# Redesigning a minibinder for a bacterial peroxiredoxin

The target is a bacterial thioredoxin-dependent peroxiredoxin.

Target sequence: MVAWVAFPALAAPMPKTMLEPGVTAPDFTLPATLAGHDYTFALKQALAKGPVVLYFFPAAYTSGCDLEAHTFSTHAAQFAKAGASILGVSENSIAMLNKFEIDPNFCAGKFPIASDPSGSIGALYGVKLYPPQKGAKTIHGQTITHGFFARTTFVIAPDGKVVASMSSEKDGISPIQHVTRSLAIVQRLHEHKTP

Starting binder: MSSPRAREALERLMRLLEEMEKKPPGPEDIFRLLMYLDELDYIVAKGEGDPEFMEEVRRKIERSRLRRFPRSLRLRLLRAYRQ

Predicted starting complex, target first:
Amino acid sequence: MVAWVAFPALAAPMPKTMLEPGVTAPDFTLPATLAGHDYTFALKQALAKGPVVLYFFPAAYTSGCDLEAHTFSTHAAQFAKAGASILGVSENSIAMLNKFEIDPNFCAGKFPIASDPSGSIGALYGVKLYPPQKGAKTIHGQTITHGFFARTTFVIAPDGKVVASMSSEKDGISPIQHVTRSLAIVQRLHEHKTP
Amino acid sequence: MSSPRAREALERLMRLLEEMEKKPPGPEDIFRLLMYLDELDYIVAKGEGDPEFMEEVRRKIERSRLRRFPRSLRLRLLRAYRQ
């Protein structure tokens, strides 16, 4: 008897909550910026080089997002040593993210930030999107008029599987802990394919 | 001596906590709380909170009625302002 295993076509509905470990990460492309240069980020191309740490954040030039970006940038060599790349994603315009990404106080040109202005990629990953928050301003005093992703981080293995997901709300973690937890995970992936 | 930014951040946090004690917080209240806590983490990381300010933050958080909050957020609040 010949057993055939057919996988159904994946026209899946939008997830209601952040993707769990074990699922296939949805593929995507987004406008992104690295070292001040705009380009199209493609998840599949990044995964060919190693694990991807994909983090969604509320808004550039806000204290938590600035802290998180800075902490990723100061650990960039450790992520690279583990074979991992980093992508940050927000609803900010690509023009705003270009300035944010090259700033030595934040990303310092060390990893790309991508723009998801419609929130559609965040929705594919089940990331909560909040409307503009009353009184929310950048560190420069500008009113923020776009939506805010809940701070959410995924670690995606080269085979496209989500191996970890975490959020500030669910896990009670700080912006710094999004960095240190994801680094620990990619270091484990790098160090051992065996116990 | 704490900065005016640090004082304003603490005032915003305490006002939100008082609001949340008056009625159950909704999802946007939880998100606002997380944003305000992240701001205080930033202030600490930049060295703008002196030890007396950090103790004041800790005391005020401990005096608030946090039992209505999700456990993960209560733990985040209590951990954020240790020395």

All structures and binding effects here come from computation, not measurement.

## Round 1

Problem: Is a binder with E28D, F31L and R76Y worth synthesizing for tighter binding?

Solution: No, it is predicted to bind worse. On binder helix 2, F31 rests against target P58, Y130, Q133 and F148. The smaller leucine loses target P58, as does binder M35. D28 gains a hydrogen bond to target Q133, and Y76, like the arginine, lies against target G172 and I173. Poorer filling of the aromatic patch may outweigh the new bond.

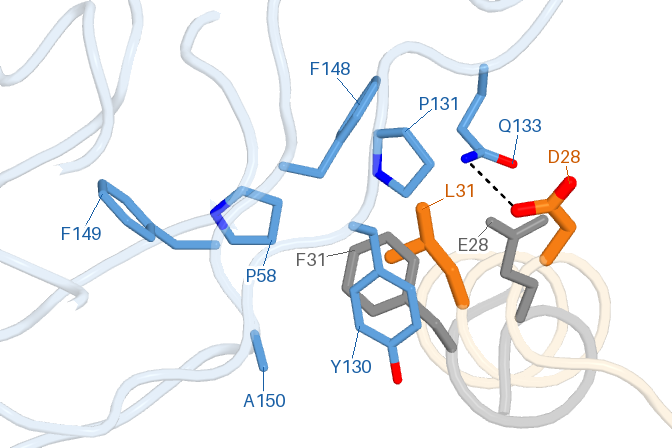
F31L and E28D near target P58, Y130, Q133 and F148, with old side chains gray, new ones orange and target residues blue. Throughout, dashed lines are the polar contacts of just the one model drawn; the discussion ignores those that don't recur across predictions.

## Round 2

Problem: Would F31V, D41G and A45G be worth keeping for binding?

Solution: No, predicted binding falls sharply below that of the starting design, and the binder cannot be placed reliably. D41 and A45 only graze the target, around its L67, but two glycines could loosen helix 2. Valine probably also falls short of the patch that F31 covers.

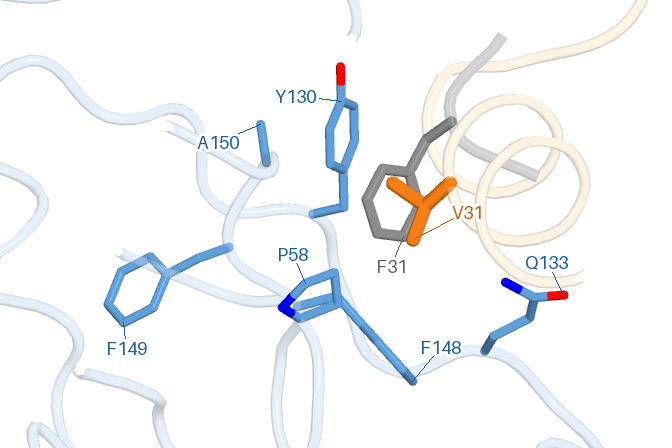
F31V beside target P58, Y130 and F148.

## Round 3

Problem: Should E28K, A45S and R79Q go into affinity maturation?

Solution: They are optional; predicted binding seems unaffected. K28 gives up a faint contact with target P131 and Q133, while S45 brushes target L67 as alanine does. Q79 removes a positive charge near target R181, with no net benefit in this combination. The starting design stays.

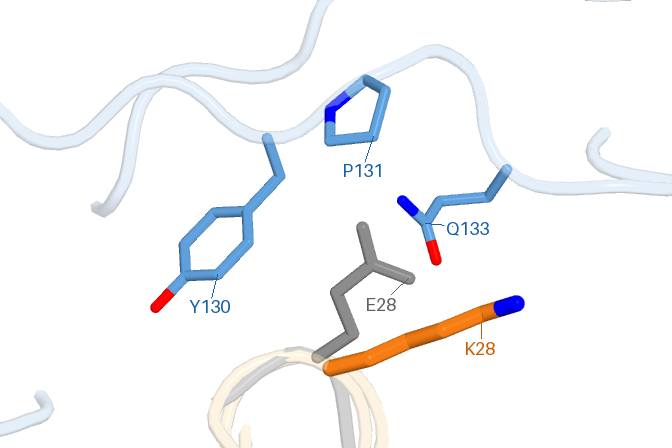
E28K beside target Y130, P131 and Q133.

## Round 4

Problem: Does the binder fare worse than the best design so far after I30R, R32M and S72G?

Solution: No, it is predicted to bind better, and all three swaps carry forward. M32 settles against target Q133, which the arginine hardly reaches. R30 loses the isoleucine's contact with target E169.

On helix 4, G72 gives up the serine's hydrogen bond to the backbone of target E169, while binder R79 gains one to the backbone of target D171. Removing a side chain may let this helix sit more comfortably, though no swap can take the credit alone.

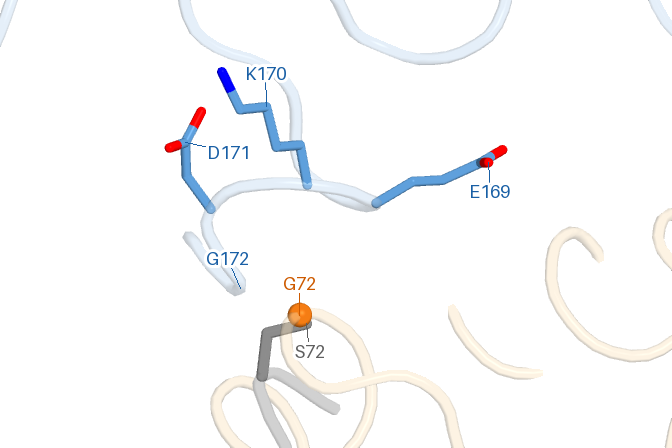
S72G beside target E169, K170, D171 and G172.

## Round 5

Problem: Is binding preserved, improved or reduced following E28A, F69R and G72R?

Solution: Greatly reduced in the prediction. R72 lies along target K170 and D171 and bonds to the K170 backbone. Binder R76 gains a backbone bond to target I173, but R79 loses its bond to target D171, suggesting that bulk at 72 unsettles helix 4. A28 also loses contact with target P131, while position 69 stays off the interface.

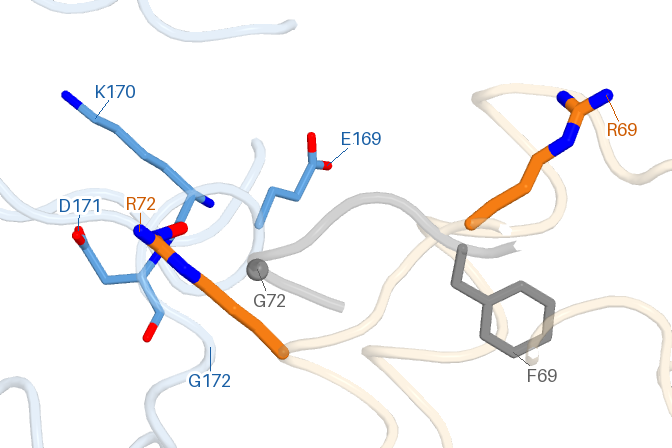
G72R and F69R, with target E169 through G172.

## Round 6

Problem: Is the E28A, L34Y, Y42H variant worth making if the goal is tighter binding?

Solution: No, it is expected to bind worse despite added hydrogen bonds. Y34 keeps the leucine's contacts with target S168 and E169 and bonds to the E169 backbone. H42 stays against target S63 and L67 and bonds to S63. A28 again loses target P131. Polar groups must shed water to pair up, so the new bonds may yield little.

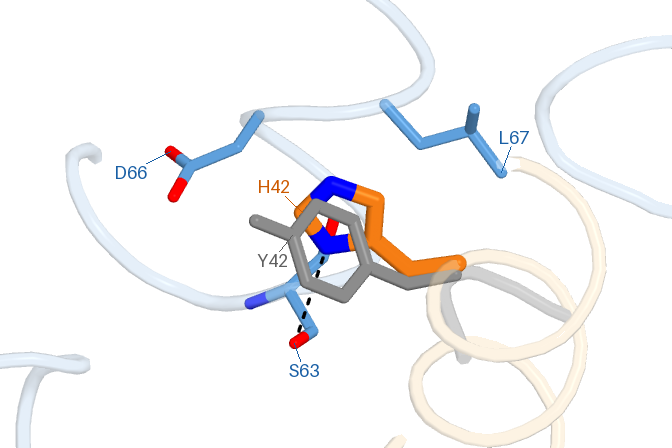
Y42H beside target S63, D66 and L67.

## Round 7

Problem: If F31V, Y42H and G72D were adopted, would they be worth keeping?

Solution: No, computed binding declines steeply, leaving no trustworthy bound structure. Valine removes the ring that meets target P58, Y130 and F148, and D72 may bring negative charge too near target E169 and D171. The effect of H42 cannot be separated from these.

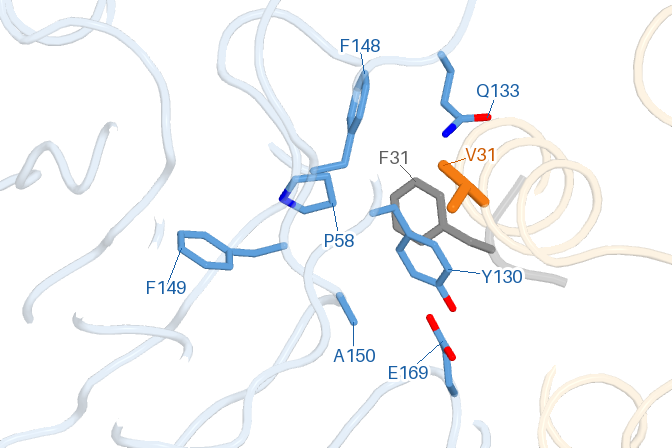
F31V with target P58, Y130, F148 and E169.

## Round 8

Problem: Do Y42F, G47A and G72R belong in affinity maturation?

Solution: No, they seem to undermine modelled binding severely. F42 keeps target S63 but loses L67, and neither A47 nor R72 holds a steady contact. The binder shifts: its R30 gains a salt bridge to target E169, but its E28 leaves target P131 and its R76 leaves target G172. Crowding at 72 could explain the movement.

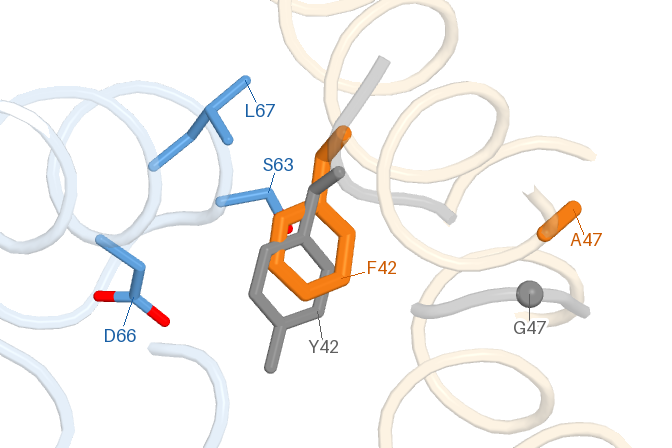
Y42F and G47A, with target S63, D66 and L67.

## Round 9

Problem: Is this a worse binder after S2A, Y42D and G49A than the best design so far?

Solution: No, its predicted binding is better, and these swaps carry forward. D42 touches target S63 and L67 just as tyrosine does, and both alanines sit in loops with no steady target contact. The contacts do not explain the gain. A short, acidic side chain may suit position 42, or A49 may stiffen its loop.

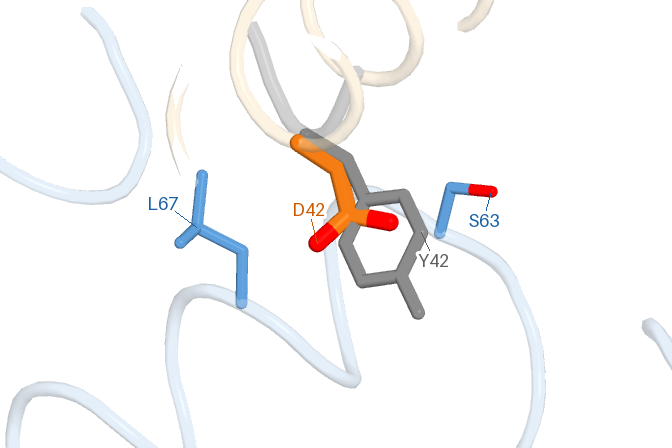
Y42D beside target S63 and L67.

## Round 10

Problem: Do E28A, L34N and R65K preserve, improve or reduce binding?

Solution: They reduce it, by prediction. A28 no longer reaches target P131, and the polar N34 only skims target S168 and E169, where leucine fits closely. Loop position 65 makes no lasting contact either way. Thinner packing along helix 2 is a plausible cause.

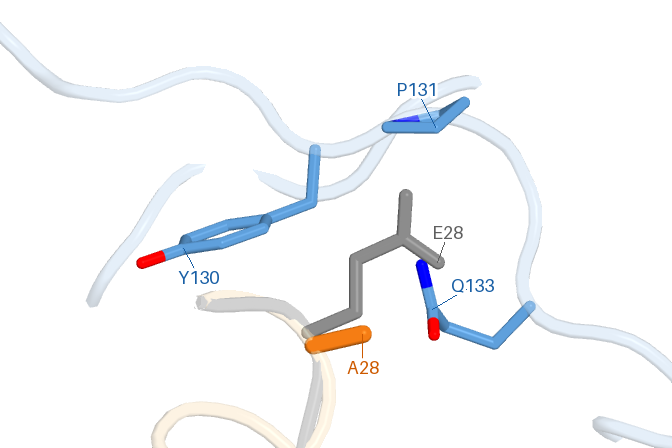
E28A beside target Y130, P131 and Q133.

## Round 11

Problem: For tighter binding, is the R30V, L34N, L78R variant worth synthesizing?

Solution: Probably not; predicted binding looks unchanged, and the swaps are left out. In the best design so far, R30 forms a salt bridge with target E169, which valine trades for simple packing. N34 again loosens contact with target S168 and E169, and position 78 stays clear of the target. L34N is tolerable in this company, which hints that E28A contributes to the loss in round 10.

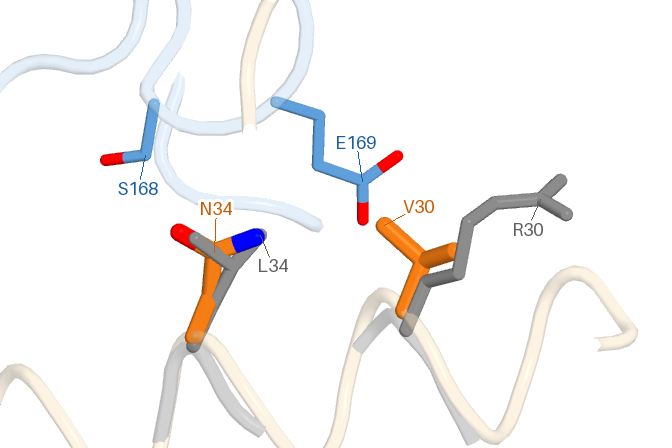
L34N and R30V beside target S168 and E169.

## Round 12

Problem: Would L34K, D38E and E39N be worth retaining for binding purposes?

Solution: No, modelled binding drops heavily, and no dependable placement emerges. D38 forms a salt bridge with target R151 and sits against P175, so the longer glutamate may misplace the charge. The other swaps replace the leucine against target S168 and E169 and the glutamate against target S63. Any of the three could be responsible.

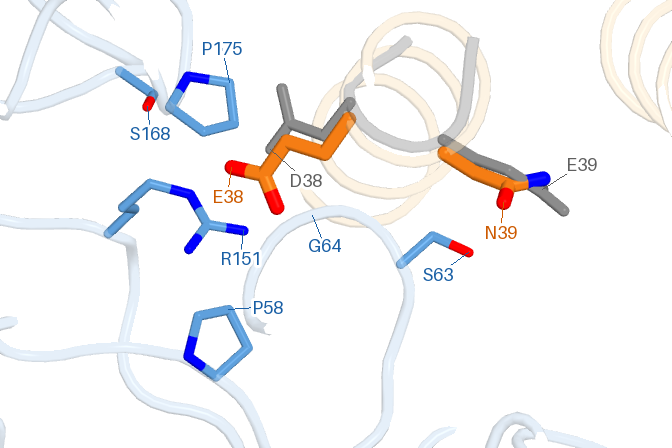
D38E and E39N, laid onto the earlier design's pose, with target S63, R151 and P175.

## Round 13

Problem: Should affinity maturation include M32N, D42L and R76S?

Solution: No, they are predicted to weaken binding greatly. R76 stretches along target G172, I173 and S174, whereas the short serine bonds to the backbone of target S168. N32 keeps only a trace of the methionine's contact with target Q133, while L42 still meets target S63 and L67. The loss of two long side chains probably matters.

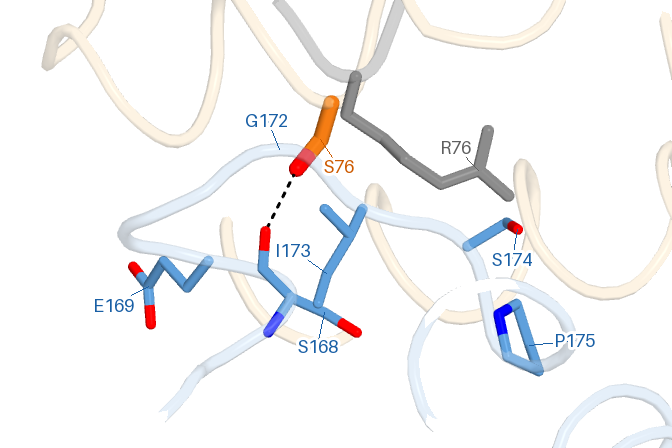
R76S with target S168, G172, I173 and S174.

## Round 14

Problem: After R5E, D42Y and P51K, is the binder worse than the best design so far?

Solution: Yes, it is computed to bind worse. On helix 1, E5 loses the arginine's hydrogen bond to target S63. Y42 touches target S63 and L67 as aspartate does, and position 51 is off the interface. Both the lost bond and the partial reversal of round 9 are candidate causes.

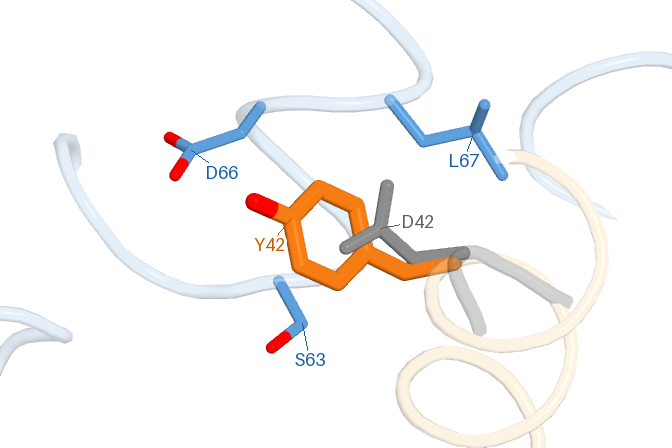
D42Y beside target S63, D66 and L67.

## Round 15

Problem: Is binding preserved, improved or reduced with L13I, D42Y and G72S?

Solution: Reduced, according to the prediction. S72 restores the bond to the backbone of target E169 and touches K170 and D171. Y42 keeps the same partners as aspartate, and position 13 has none on the target. The result fits a preference for D42, G72 or both, although the contacts alone would not suggest it.

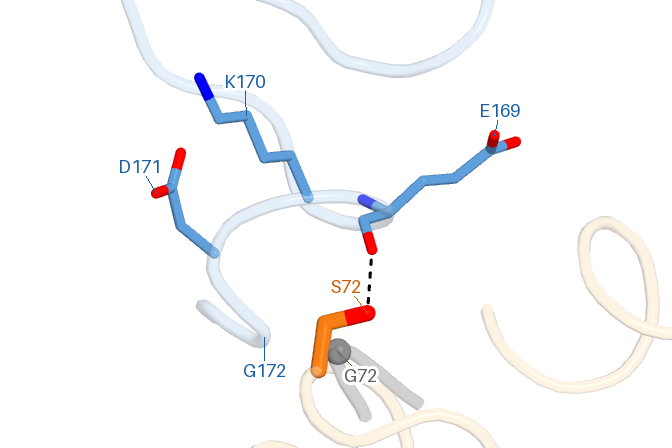
G72S beside target E169, K170 and D171.

## Round 16

Problem: Is the R5S, L73K, R76Q variant worth making for a tighter grip?

Solution: No, it is expected to bind far worse. S5 loses the bond to target S63. Q76 gives up the arginine's close fit along target G172 to S174 and, like K73, merely grazes target K170 and G172. The binder shifts, and its R79 loses backbone bonds to target D171 and G172. R76 may therefore help seat helix 4.

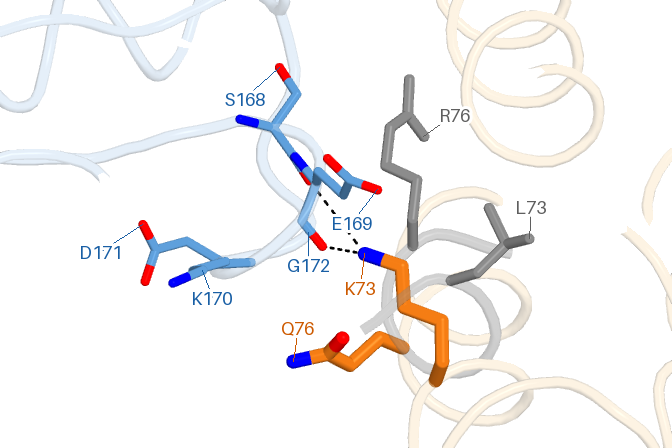
R76Q and L73K near target K170 and G172, with the old binder laid onto the new pose.

## Round 17

Problem: If adopted, would E28A, E62R and G72R be worth keeping?

Solution: No, predicted binding declines sharply. R72 bonds to the backbone of target K170, where glycine makes only slight contact, and A28 loses target P131. Position 62 does not engage the target. The outcome echoes round 5, casting suspicion on the shared swaps, E28A and G72R.

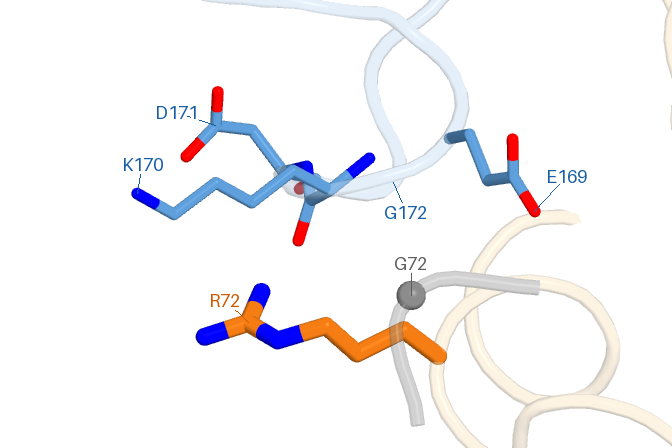
G72R beside target E169 through G172.

## Round 18

Problem: Should M32T, E39F and G72Y go forward into affinity maturation?

Solution: No, computed binding is far weaker, with no reliable bound arrangement to inspect. Tyrosine may crowd target E169 to G172, and threonine may fall short of target Q133. F39 also replaces an acidic side chain beside target S63 with a nonpolar ring.

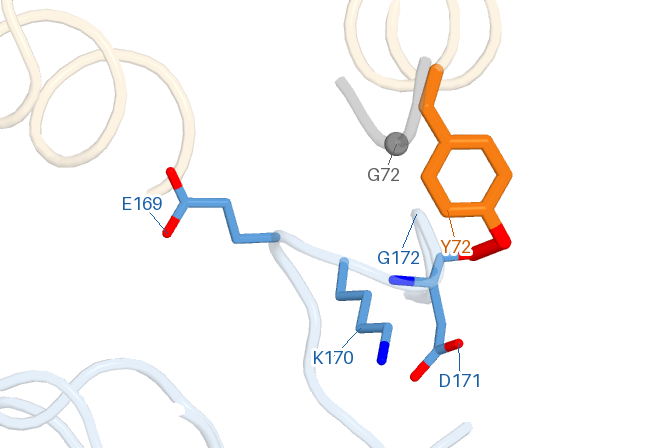
G72Y beside target E169, K170, D171 and G172.

## What this target wants

The best design overall comes from round 9. It carries S2A, I30R, R32M, Y42D, G49A and S72G, and is predicted to bind far better than the start, with a confidently modelled interface.

Final binder: MASPRAREALERLMRLLEEMEKKPPGPEDRFMLLMYLDELDDIVAKGEADPEFMEEVRRKIERSRLRRFPRGLRLRLLRAYRQ

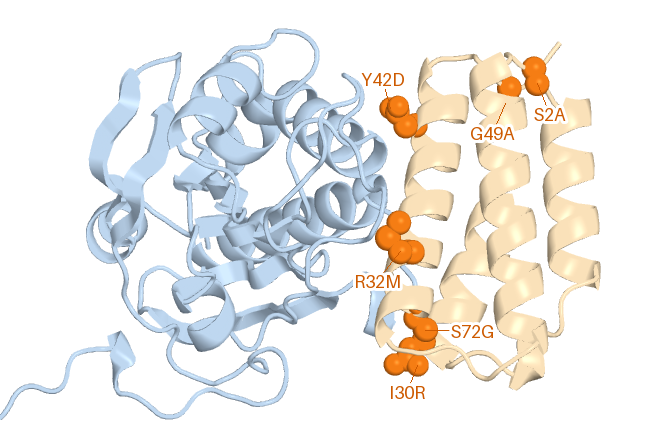
The final complex, with the target pale blue, the binder pale orange and side chains that differ from the start as orange spheres.

Because the swaps come in groups, preferences at single positions are inferences. On binder helix 2, the predictions favor aromatic F31 and nonpolar M35 against the patch around target P58 and F148, with long side chains at 28 and 32 reaching target P131 and Q133. They also favor keeping aspartate at 38 for target R151, and aspartate over tyrosine at 42. Binder R5 and E39 supply polar side chains beside target S63. Positions 30 and 34, facing target E169, appear to allow some variation.

On helix 4, the predictions favor glycine at 72 and a long arginine at 76 along target G172 to S174. Binder R79 bonds to the target backbone nearby.

The changes to avoid are a smaller side chain at 31 or 76, alanine at 28, and bulk or charge at 72. An added hydrogen bond is not enough reason to keep a swap, since several variants gain one and are still predicted to bind worse.